One aspartate stood out at this site, a negative charge in the middle of an otherwise nonpolar strand. It belonged to our target, a gamma-butyrobetaine hydroxylase-like N-terminal domain-containing protein from unclassified Chloroflexota.

The target sequence: MHADRGAGTLEIEWPDGHRTVYDAPTLRWLCPCASCRGEAGMPGWLDSNPTLTPEQTRLVDAVLVGSYALCPTWADGHHTGIYPFERLREACPCPEDVARRAAAAEGGRR

The starting antibody Fv, with each chain numbered sequentially: VH: EVKLHQSGAELVNPGASVKISCKAPGYTYIVLVIEWVKQRPGHGLEWIGEIDVYDGYTNYNEKFKDKATFTADTSSNTAYMQLSSLTSDDSAVYYCAKNSLRYWGQGTTVTVSS VL: DIELTQSPSSMYASLGERVTITCKASQDISNFLNWFQQKPGKSPKTLIYHADNLDDGVPSRFSGSGSGQDYSLIISSLEFEDMGIYYCLQYLDFPFTFGGGTKLELK

Computed backbone of the complex, before any changes:
């Protein structure tokens, strides 16, 4: 796993050789924490579809949590997101995985 | 608890160089941005620049780009700042900090003998 | 460079008094501002990060407010241990810059 702050990206190479590249805004949008996604019937901040500033997507720290997740800290101090690797693989923004998810959604309509 | 540990005080001759270390906690980092700050009596606090320990990204305050050089050791989560061509104006306390200067090291006093 | 102007540069205050220290930025810094306390011989201690978040372990008598260019640190009821120098920092844009400091002394 490699971050490139100059390009504003996080690159993950999975055991099967697949590569996932997140830009910082995409990673920020995926934050699973209660403040961003809500809890107890209350909507989260990201569910309101806000406009993210560049500084809200500036990554200043990121640590691995055990062998299962990533915990980033952003320049605005937001640090409550724990991103499981399983989620990061499922949400891969590559064209192949985007197409896979789109096909699954169409099949689910039936 | 985030604790940054800096190397000890330095007494050095004019014209020499000094290298200050800053060690972060032993987490497994993908990103570890360390900020460097200078404090002299009567001159307040000045941001020197920053380094990401893991990708080598650096950004220097233009005032310090010919004075300070940042390096890092990823295996020990340690950032370094080398100060070159020391003069009495370089006598100061130097701090490292992380998470947008939320967490601070204890400081390293550098004294350049006159 | 973004300039930060702290006011006052020094002040005397009595125990129990409400103290307000201000920091004015030369442009909108979008809450990218921290407040620090520094006591003689010690490193800066963060009180407030991102304009209004109280740092862990900081007494609740401290608070931060403001937006845009105008920010304040408030001590609701001054205690003896609050003496020291207070600094603001902007970290919206490089180079990061500090205010000139506010020395707080007991009357």
């Amino acid at each position: 796993m490699h971050a490139d702050r100059g390009a504003g990206t996080l690159e993950i190479e999975w055991p099967d050789g697949h590569r996932t590249v997140y830009d910082a805004p995409t990673l920020r949008w995926l934050c699973p924490c209660a403040s961003c996604r809500g809890e107890a019937g209350m909507p989260g901040w990201l569910d309101s579809n806000p406009t993210l500033t560049p500084e809200q997507t500036r990554l200043v720290d990121a640590v691995l949590v055990g062998s299962y997740a990533l915990c980033p800290t952003w320049a605005d101090g937001h640090h409550t997101g724990i991103y499981p690797f399983e989620r990061l693989r499922e949400a891969c923004p590559c064209p192949e995985d985007v197409a896979r998810r789109a096909a699954a959604a169409e099949g689910g309509r039936r | 608890e985030v604790k940054l540990h800096q190397s000890g005080a330095e007494l050095v001759n004019p014209g020499a160089s000094v290298k200050i270390s800053c060690k972060a906690p032993g987490y497994t980092y993908i990103v570890l941005v360390i900020e460097w700050v200078k404090q002299r009596p009567g001159h307040g606090l000045e941001w020197i620049g920053e380094i990401d320990v893991y990708d080598g990204y650096t950004n220097y305050n233009e005032k310090f780009k010919d004075k300070a050089t940042f390096t890092a050791d990823t295996s020990s989560n340690t950032a370094y700042m080398q100060l070159s061509s020391l003069t009495s104006d370089d006598s100061a306390v130097y701090y490292c900090a992380k998470n947008s200067l939320r967490y601070w090291g204890q400081g390293t006093t550098v004294t350049v003998s006159s | 460079d973004i300039e930060l102007t702290q006011s006052p540069s020094s002040m005397y205050a009595s125990l129990g008094e409400r103290v307000t220290i201000t920091c004015k930025a030369s442009q909108d810094i979008s809450n990218f501002l921290n407040w620090f306390q520094q006591k003689p011989g010690k490193s800066p201690k963060t009180l407030i990060y991102h304009a209004d978040n109280l740092d862990d372990g900081v007494p609740s008598r401290f608070s931060g407010s403001g937006s845009g260019q105008d920010y304040s640190l408030i001590i609701s009821s001054l205690e003896f241990e609050d003496m020291g120098i207070y600094y603001c920092l902007q970290y919206l844009d490089f180079p990061f810059t500090f205010g000139g400091g506010t020395k707080l002394e007991l009357k």

Every structure and binding effect here came from computation, not experiment. Heavy CDR-H1 ran along that strand, target Val60 to Leu64, pairing backbone to backbone. Heavy CDR-H2 met target Arg5, and the light chain met target Arg58. Each variant was built on the parent, the best design so far.

We began with heavy Thr28 to Asn and heavy Val33 to Ile. The old residues paired with target Leu64 and Val60, respectively, and Val33 also touched target Arg5. Predicted binding was equivalent, so the parent stayed. All those contacts persisted, as might be expected where the backbone supplies the hydrogen bonds.

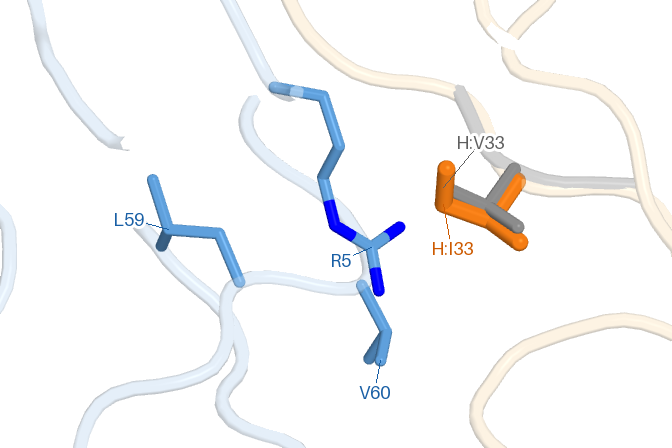
Heavy Val33 to Ile near target Arg5 and Val60, with the old side chain gray, the new orange and the target blue. Throughout, dashed lines are the polar contacts of just the one model drawn; only those that persist from model to model count as bonds in the text.

Next came heavy Tyr29 to Ser, Val31 to Ile and Asn99 to Tyr. Tyr29 lay against target Asp61 and Val63, Val31 spanned target Leu59 to Ala62, and Asn99 grazed target Val60, Asp61 and Thr73. Computationally, this variant compared very unfavorably with the parent. It had no reliable pose to explain why.

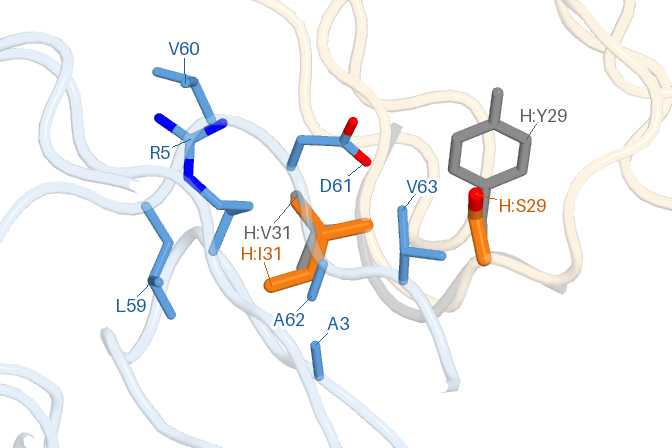
Heavy Val31 to Ile and Tyr29 to Ser along target Leu59 to Val63.

Heavy Tyr29 to Ser and Asn99 to Tyr were then combined with heavy Ile30 to Thr, where isoleucine nestled against target Met1, Leu10, Ala62 and Leu70. Of the two designs, the parent was by far the better predicted binder. The pose was uncertain. Threonine may suit that greasy patch poorly, but its effect was not isolated.

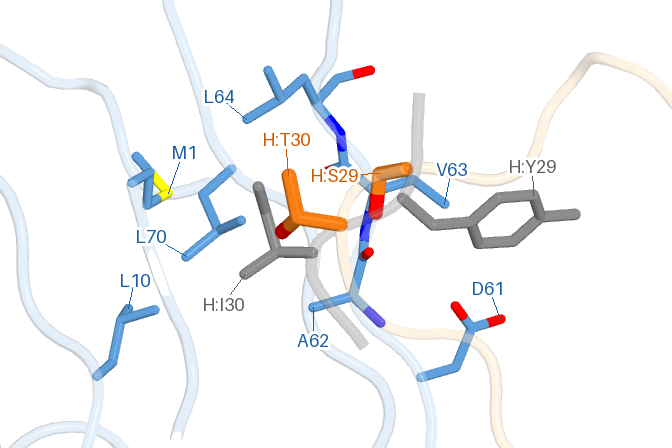
Heavy Ile30 to Thr and Tyr29 to Ser, overlaid on the earlier pose, near target Leu10, Asp61 and Leu70.

Another variant joined heavy Thr28 to Trp and Val33 to Ile, both on the strand, with light Tyr91 to Gln, whose backbone bonded to target Arg58. The target was expected to be bound worse, and no dependable pose emerged. Since Ile33 had been tolerated earlier, suspicion fell on the other two.

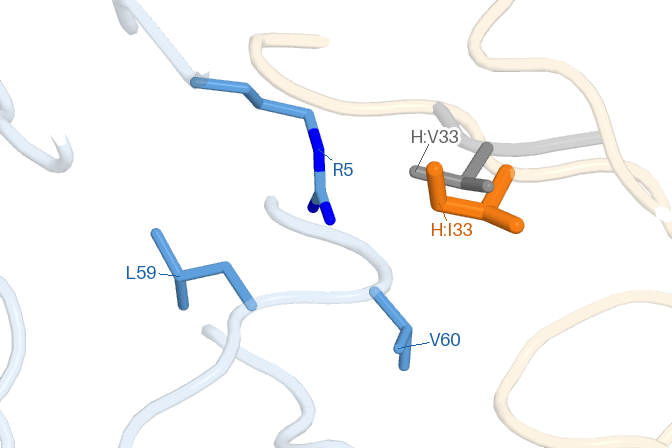
Heavy Val33 to Ile beside target Arg5, Leu59 and Val60.

We then revisited the strand with heavy Thr28 to Asn and Val31 to Ile, adding light Asp93 to Lys at a position without steady target contact. This was a predicted gain and became the parent. Ile31 kept its backbone bond to target Ala62 and also reached target Ala3. Lys93 made no steady contact yet. Fuller packing may have helped, though the credit could not be divided.

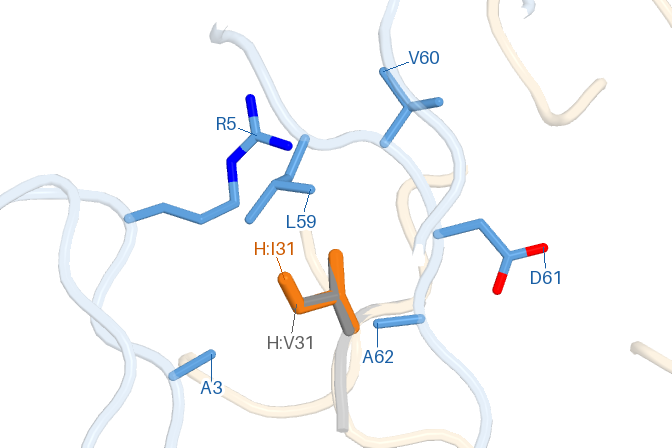
Heavy Val31 to Ile near target Ala3 and Leu59 to Ala62.

Heavy Val33 to Ile returned with heavy Tyr57 to Trp, both old residues resting on target Arg5. The variant was modelled as binding more avidly, and both substitutions were carried forward. Their own contacts were unchanged, but heavy Asn99 settled against target Val60 and light Tyr91 bonded to the target Ala75 backbone, suggesting a small reseating.

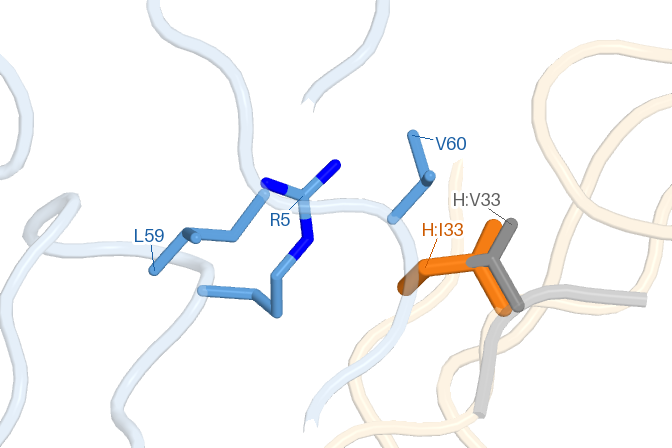
Heavy Val33 to Ile with target Arg5 and Val60.

Next were heavy Ile31 to Leu, on the strand, and light Phe32 to Leu, where the ring covered target Gln56, Ala75 and Asp76. Predicted binding was weaker than the parent's. Heavy Leu31 stopped packing against target Ala62, light Leu32 touched only target Glu55, and light-chain hydrogen bonds to target Ala75 and Arg58 vanished. Leucine perhaps fitted either surface less snugly.

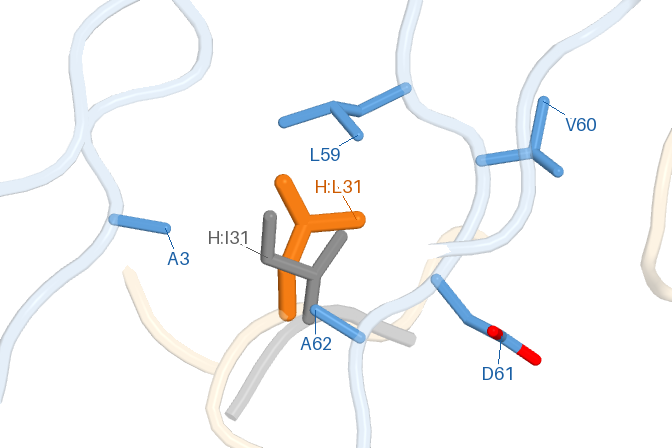
Heavy Ile31 to Leu near target Ala3, Val60 and Ala62.

Heavy Asn99 to Leu and Ser100 to Asp came with light Phe96 to Gly. Asn99 touched target Val60, Ser100 brushed target Val60 and Ala75, and Phe96 leaned on target Arg58. In the calculation, this variant bound far less favorably. Asp100 formed a salt bridge with Arg58, but Gly96 lost contact. Heavy Ile33 lost its strand hydrogen bond, and heavy Glu50 its salt bridge to target Arg5. One new charge pair apparently could not compensate.

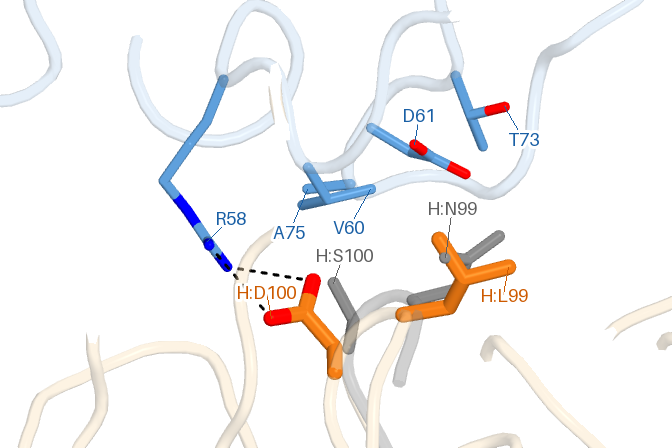
Heavy Asn99 to Leu and Ser100 to Asp near target Arg58, Val60 and Asp61.

We moved to heavy Asn28 to Leu, Ile31 to His and light Phe96 to Gln, replacing contacts with target Leu64, the central strand and Arg58, respectively. The parent was much the better binder by prediction. No trustworthy pose emerged, though putting polar groups in place of two nonpolar contacts was a plausible cost.

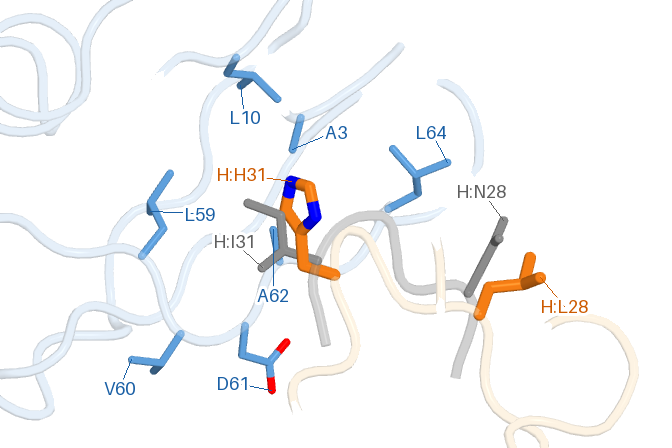
Heavy Ile31 to His and Asn28 to Leu, overlaid on the earlier pose, along target Leu59 to Leu64.

Heavy Asp55 to Glu was paired with light Tyr49 to Phe. Asp55 bonded to the target Arg5 backbone despite the like charge of target Asp4 nearby, and Tyr49 touched target Gly77. The target was predicted to be held less well. Both replacements barely reached it, and the Arg5 bond disappeared, as did a salt bridge the parent had acquired between light Lys93 and target Glu55. Glutamate was perhaps too long for the backbone bond.

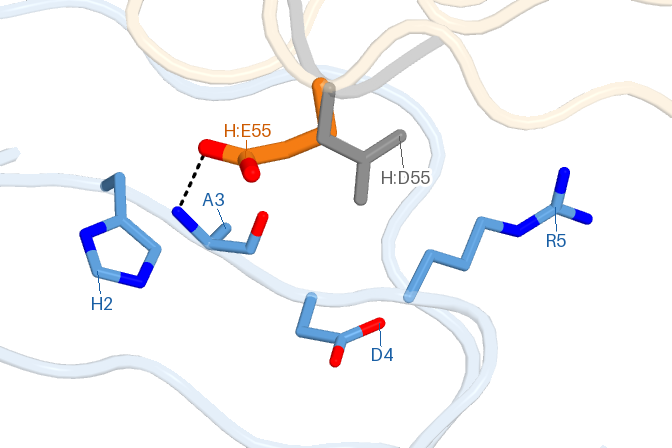
Heavy Asp55 to Glu beside target Ala3, Asp4 and Arg5.

Heavy Tyr29 to Ser and Asn99 to Tyr reappeared, with heavy Trp57 to Tyr. The outgoing residues touched target Asp61 and Val63, Val60, and Arg5, respectively. This was a computed gain and gave a new parent. Ser29 and Tyr99 both hydrogen-bonded to Asp61, which lost its salt bridge to heavy Lys98. Tyr99 also covered target Val60 and Thr73, while Tyr57 stayed on Arg5. The same pair had appeared in two much weaker variants, so its value seemed to depend on the surrounding sequence.

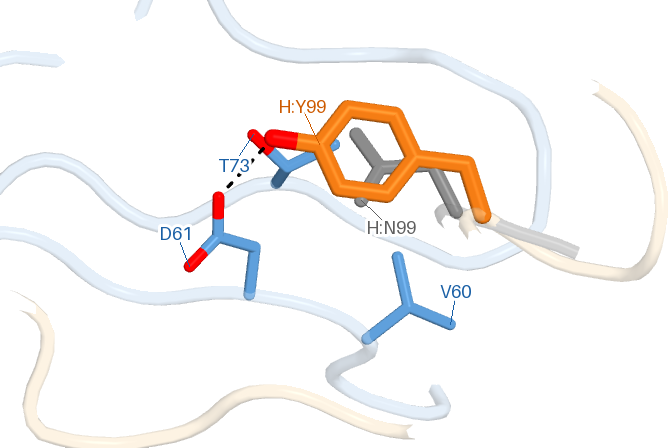
Heavy Asn99 to Tyr against target Val60, Asp61 and Thr73.

Then came heavy Ile31 to Thr, heavy Leu32 to Ala and light Tyr91 to Trp. Ile31 lined the strand, Leu32 skimmed target Val60 and Asp61, and Tyr91 bonded to target Arg58. The variant was expected to bind far less avidly and could not be placed confidently. Thinner strand packing or crowding by tryptophan might have been responsible.

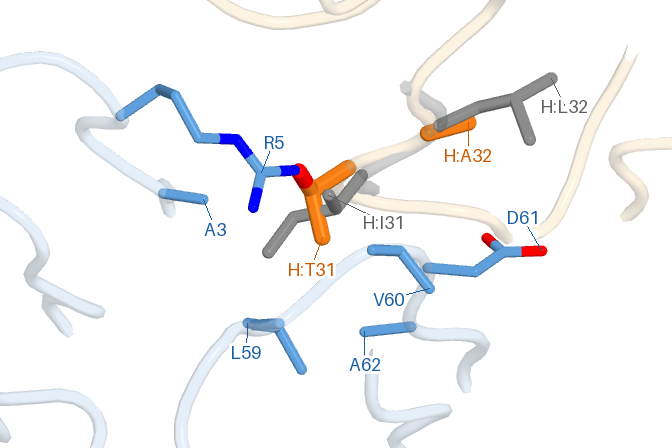
Heavy Ile31 to Thr and Leu32 to Ala along target Leu59 to Ala62.

Heavy Tyr99 to Arg and light Phe96 to Trp replaced the rings on target Asp61 and Arg58, respectively. Modelled binding was far weaker than the parent's. Arginine might seem a natural partner for aspartate, but there was no reliable pose to show a pairing or to single out either substitution.

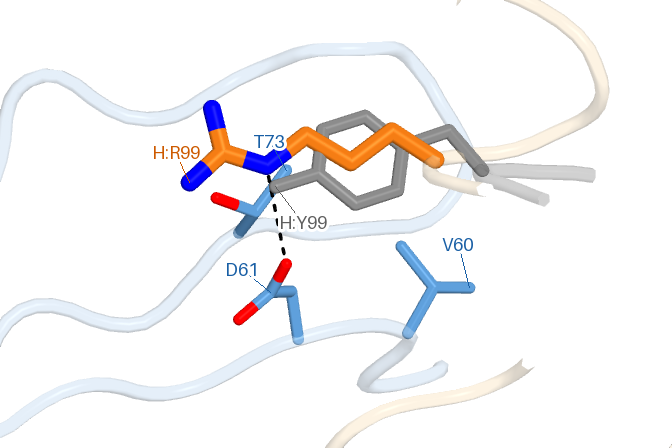
Heavy Tyr99 to Arg near target Val60, Asp61 and Thr73.

Heavy Asn28 to Ile, opposite target Leu64, accompanied heavy Asp55 to Trp, at the bond to target Arg5. Computationally, the variant fared far worse than the parent, with an unresolved pose. Tryptophan could not accept that hydrogen bond as aspartate had, one possible reason.

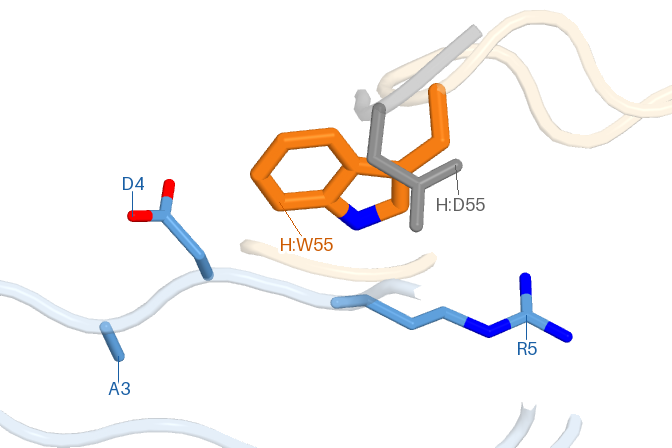
Heavy Asp55 to Trp near target Ala3, Asp4 and Arg5.

Heavy Val53 to Ile and light Asp52 to Asn altered two residues with no steady target contact. Here the variant was the better predicted binder, and it became the parent. Neither new residue made steady contact, although heavy Ser100 regained a bond to the target Ala75 backbone. The contacts offered no direct explanation.

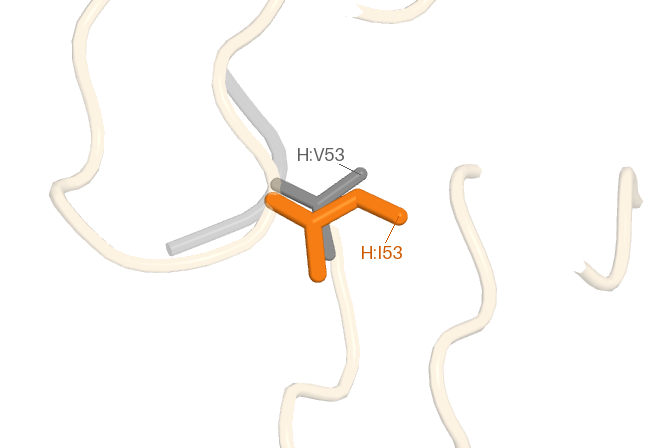
Heavy Val53 to Ile, with no target residue close enough to draw.

Heavy Ile33 to Gln and light Phe96 to Glu changed residues lying on target Val60 and Arg58, respectively. The target was expected to be bound worse than by the parent. Gln33 kept the strand pairing, but Glu96 made no steady contact despite its complementary charge, and heavy Ser100 lost its bond. Arg58 may have preferred a ring to lie against.

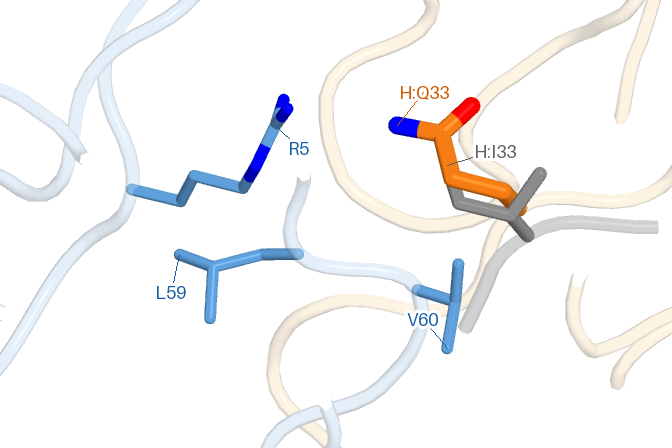
Heavy Ile33 to Gln near target Arg5, Leu59 and Val60.

The best design overall therefore carried heavy Asn28, Ser29, Ile31, Ile33, Ile53 and Tyr99, with light Asn52 and Lys93. It was predicted to bind far better than the start, with moderate confidence in the modelled interface.

Its sequence: VH: EVKLHQSGAELVNPGASVKISCKAPGYNSIILIIEWVKQRPGHGLEWIGEIDIYDGYTNYNEKFKDKATFTADTSSNTAYMQLSSLTSDDSAVYYCAKYSLRYWGQGTTVTVSS VL: DIELTQSPSSMYASLGERVTITCKASQDISNFLNWFQQKPGKSPKTLIYHANNLDDGVPSRFSGSGSGQDYSLIISSLEFEDMGIYYCLQYLKFPFTFGGGTKLELK

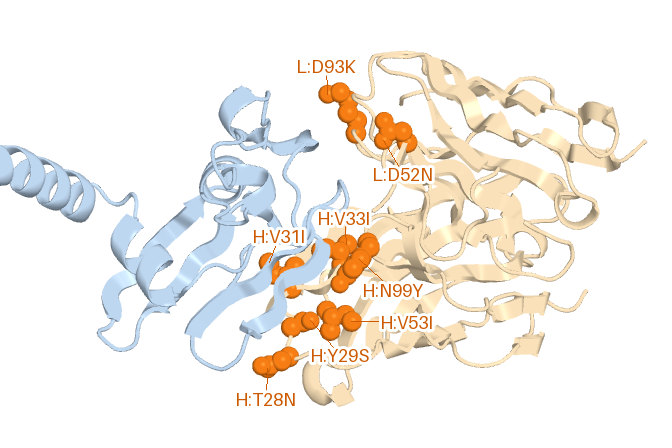
The final complex, target pale blue and binder pale orange, with side chains that differ from the start as orange spheres.

So what did this target want? The predictions favored heavy CDR-H1 pairing with target Val60, Ala62 and Leu64, with isoleucines at heavy 30, 31 and 33 and a small polar residue at heavy 28. In the final background, they favored hydroxyls from heavy Ser29 and Tyr99 for target Asp61. Target Arg5 was served by a short acid at heavy 55 and an aromatic ring at heavy 57. On the light chain, Phe96 lay on target Arg58, Phe32 covered target Ala75 and Asp76, and Lys93 paired with target Glu55.

Although these substitutions came in combinations, the predictions discouraged large hydrophobes at heavy 28, polar residues at heavy 30 or 31, longer side chains at heavy 55, and replacing light Phe32, Tyr91 or Phe96.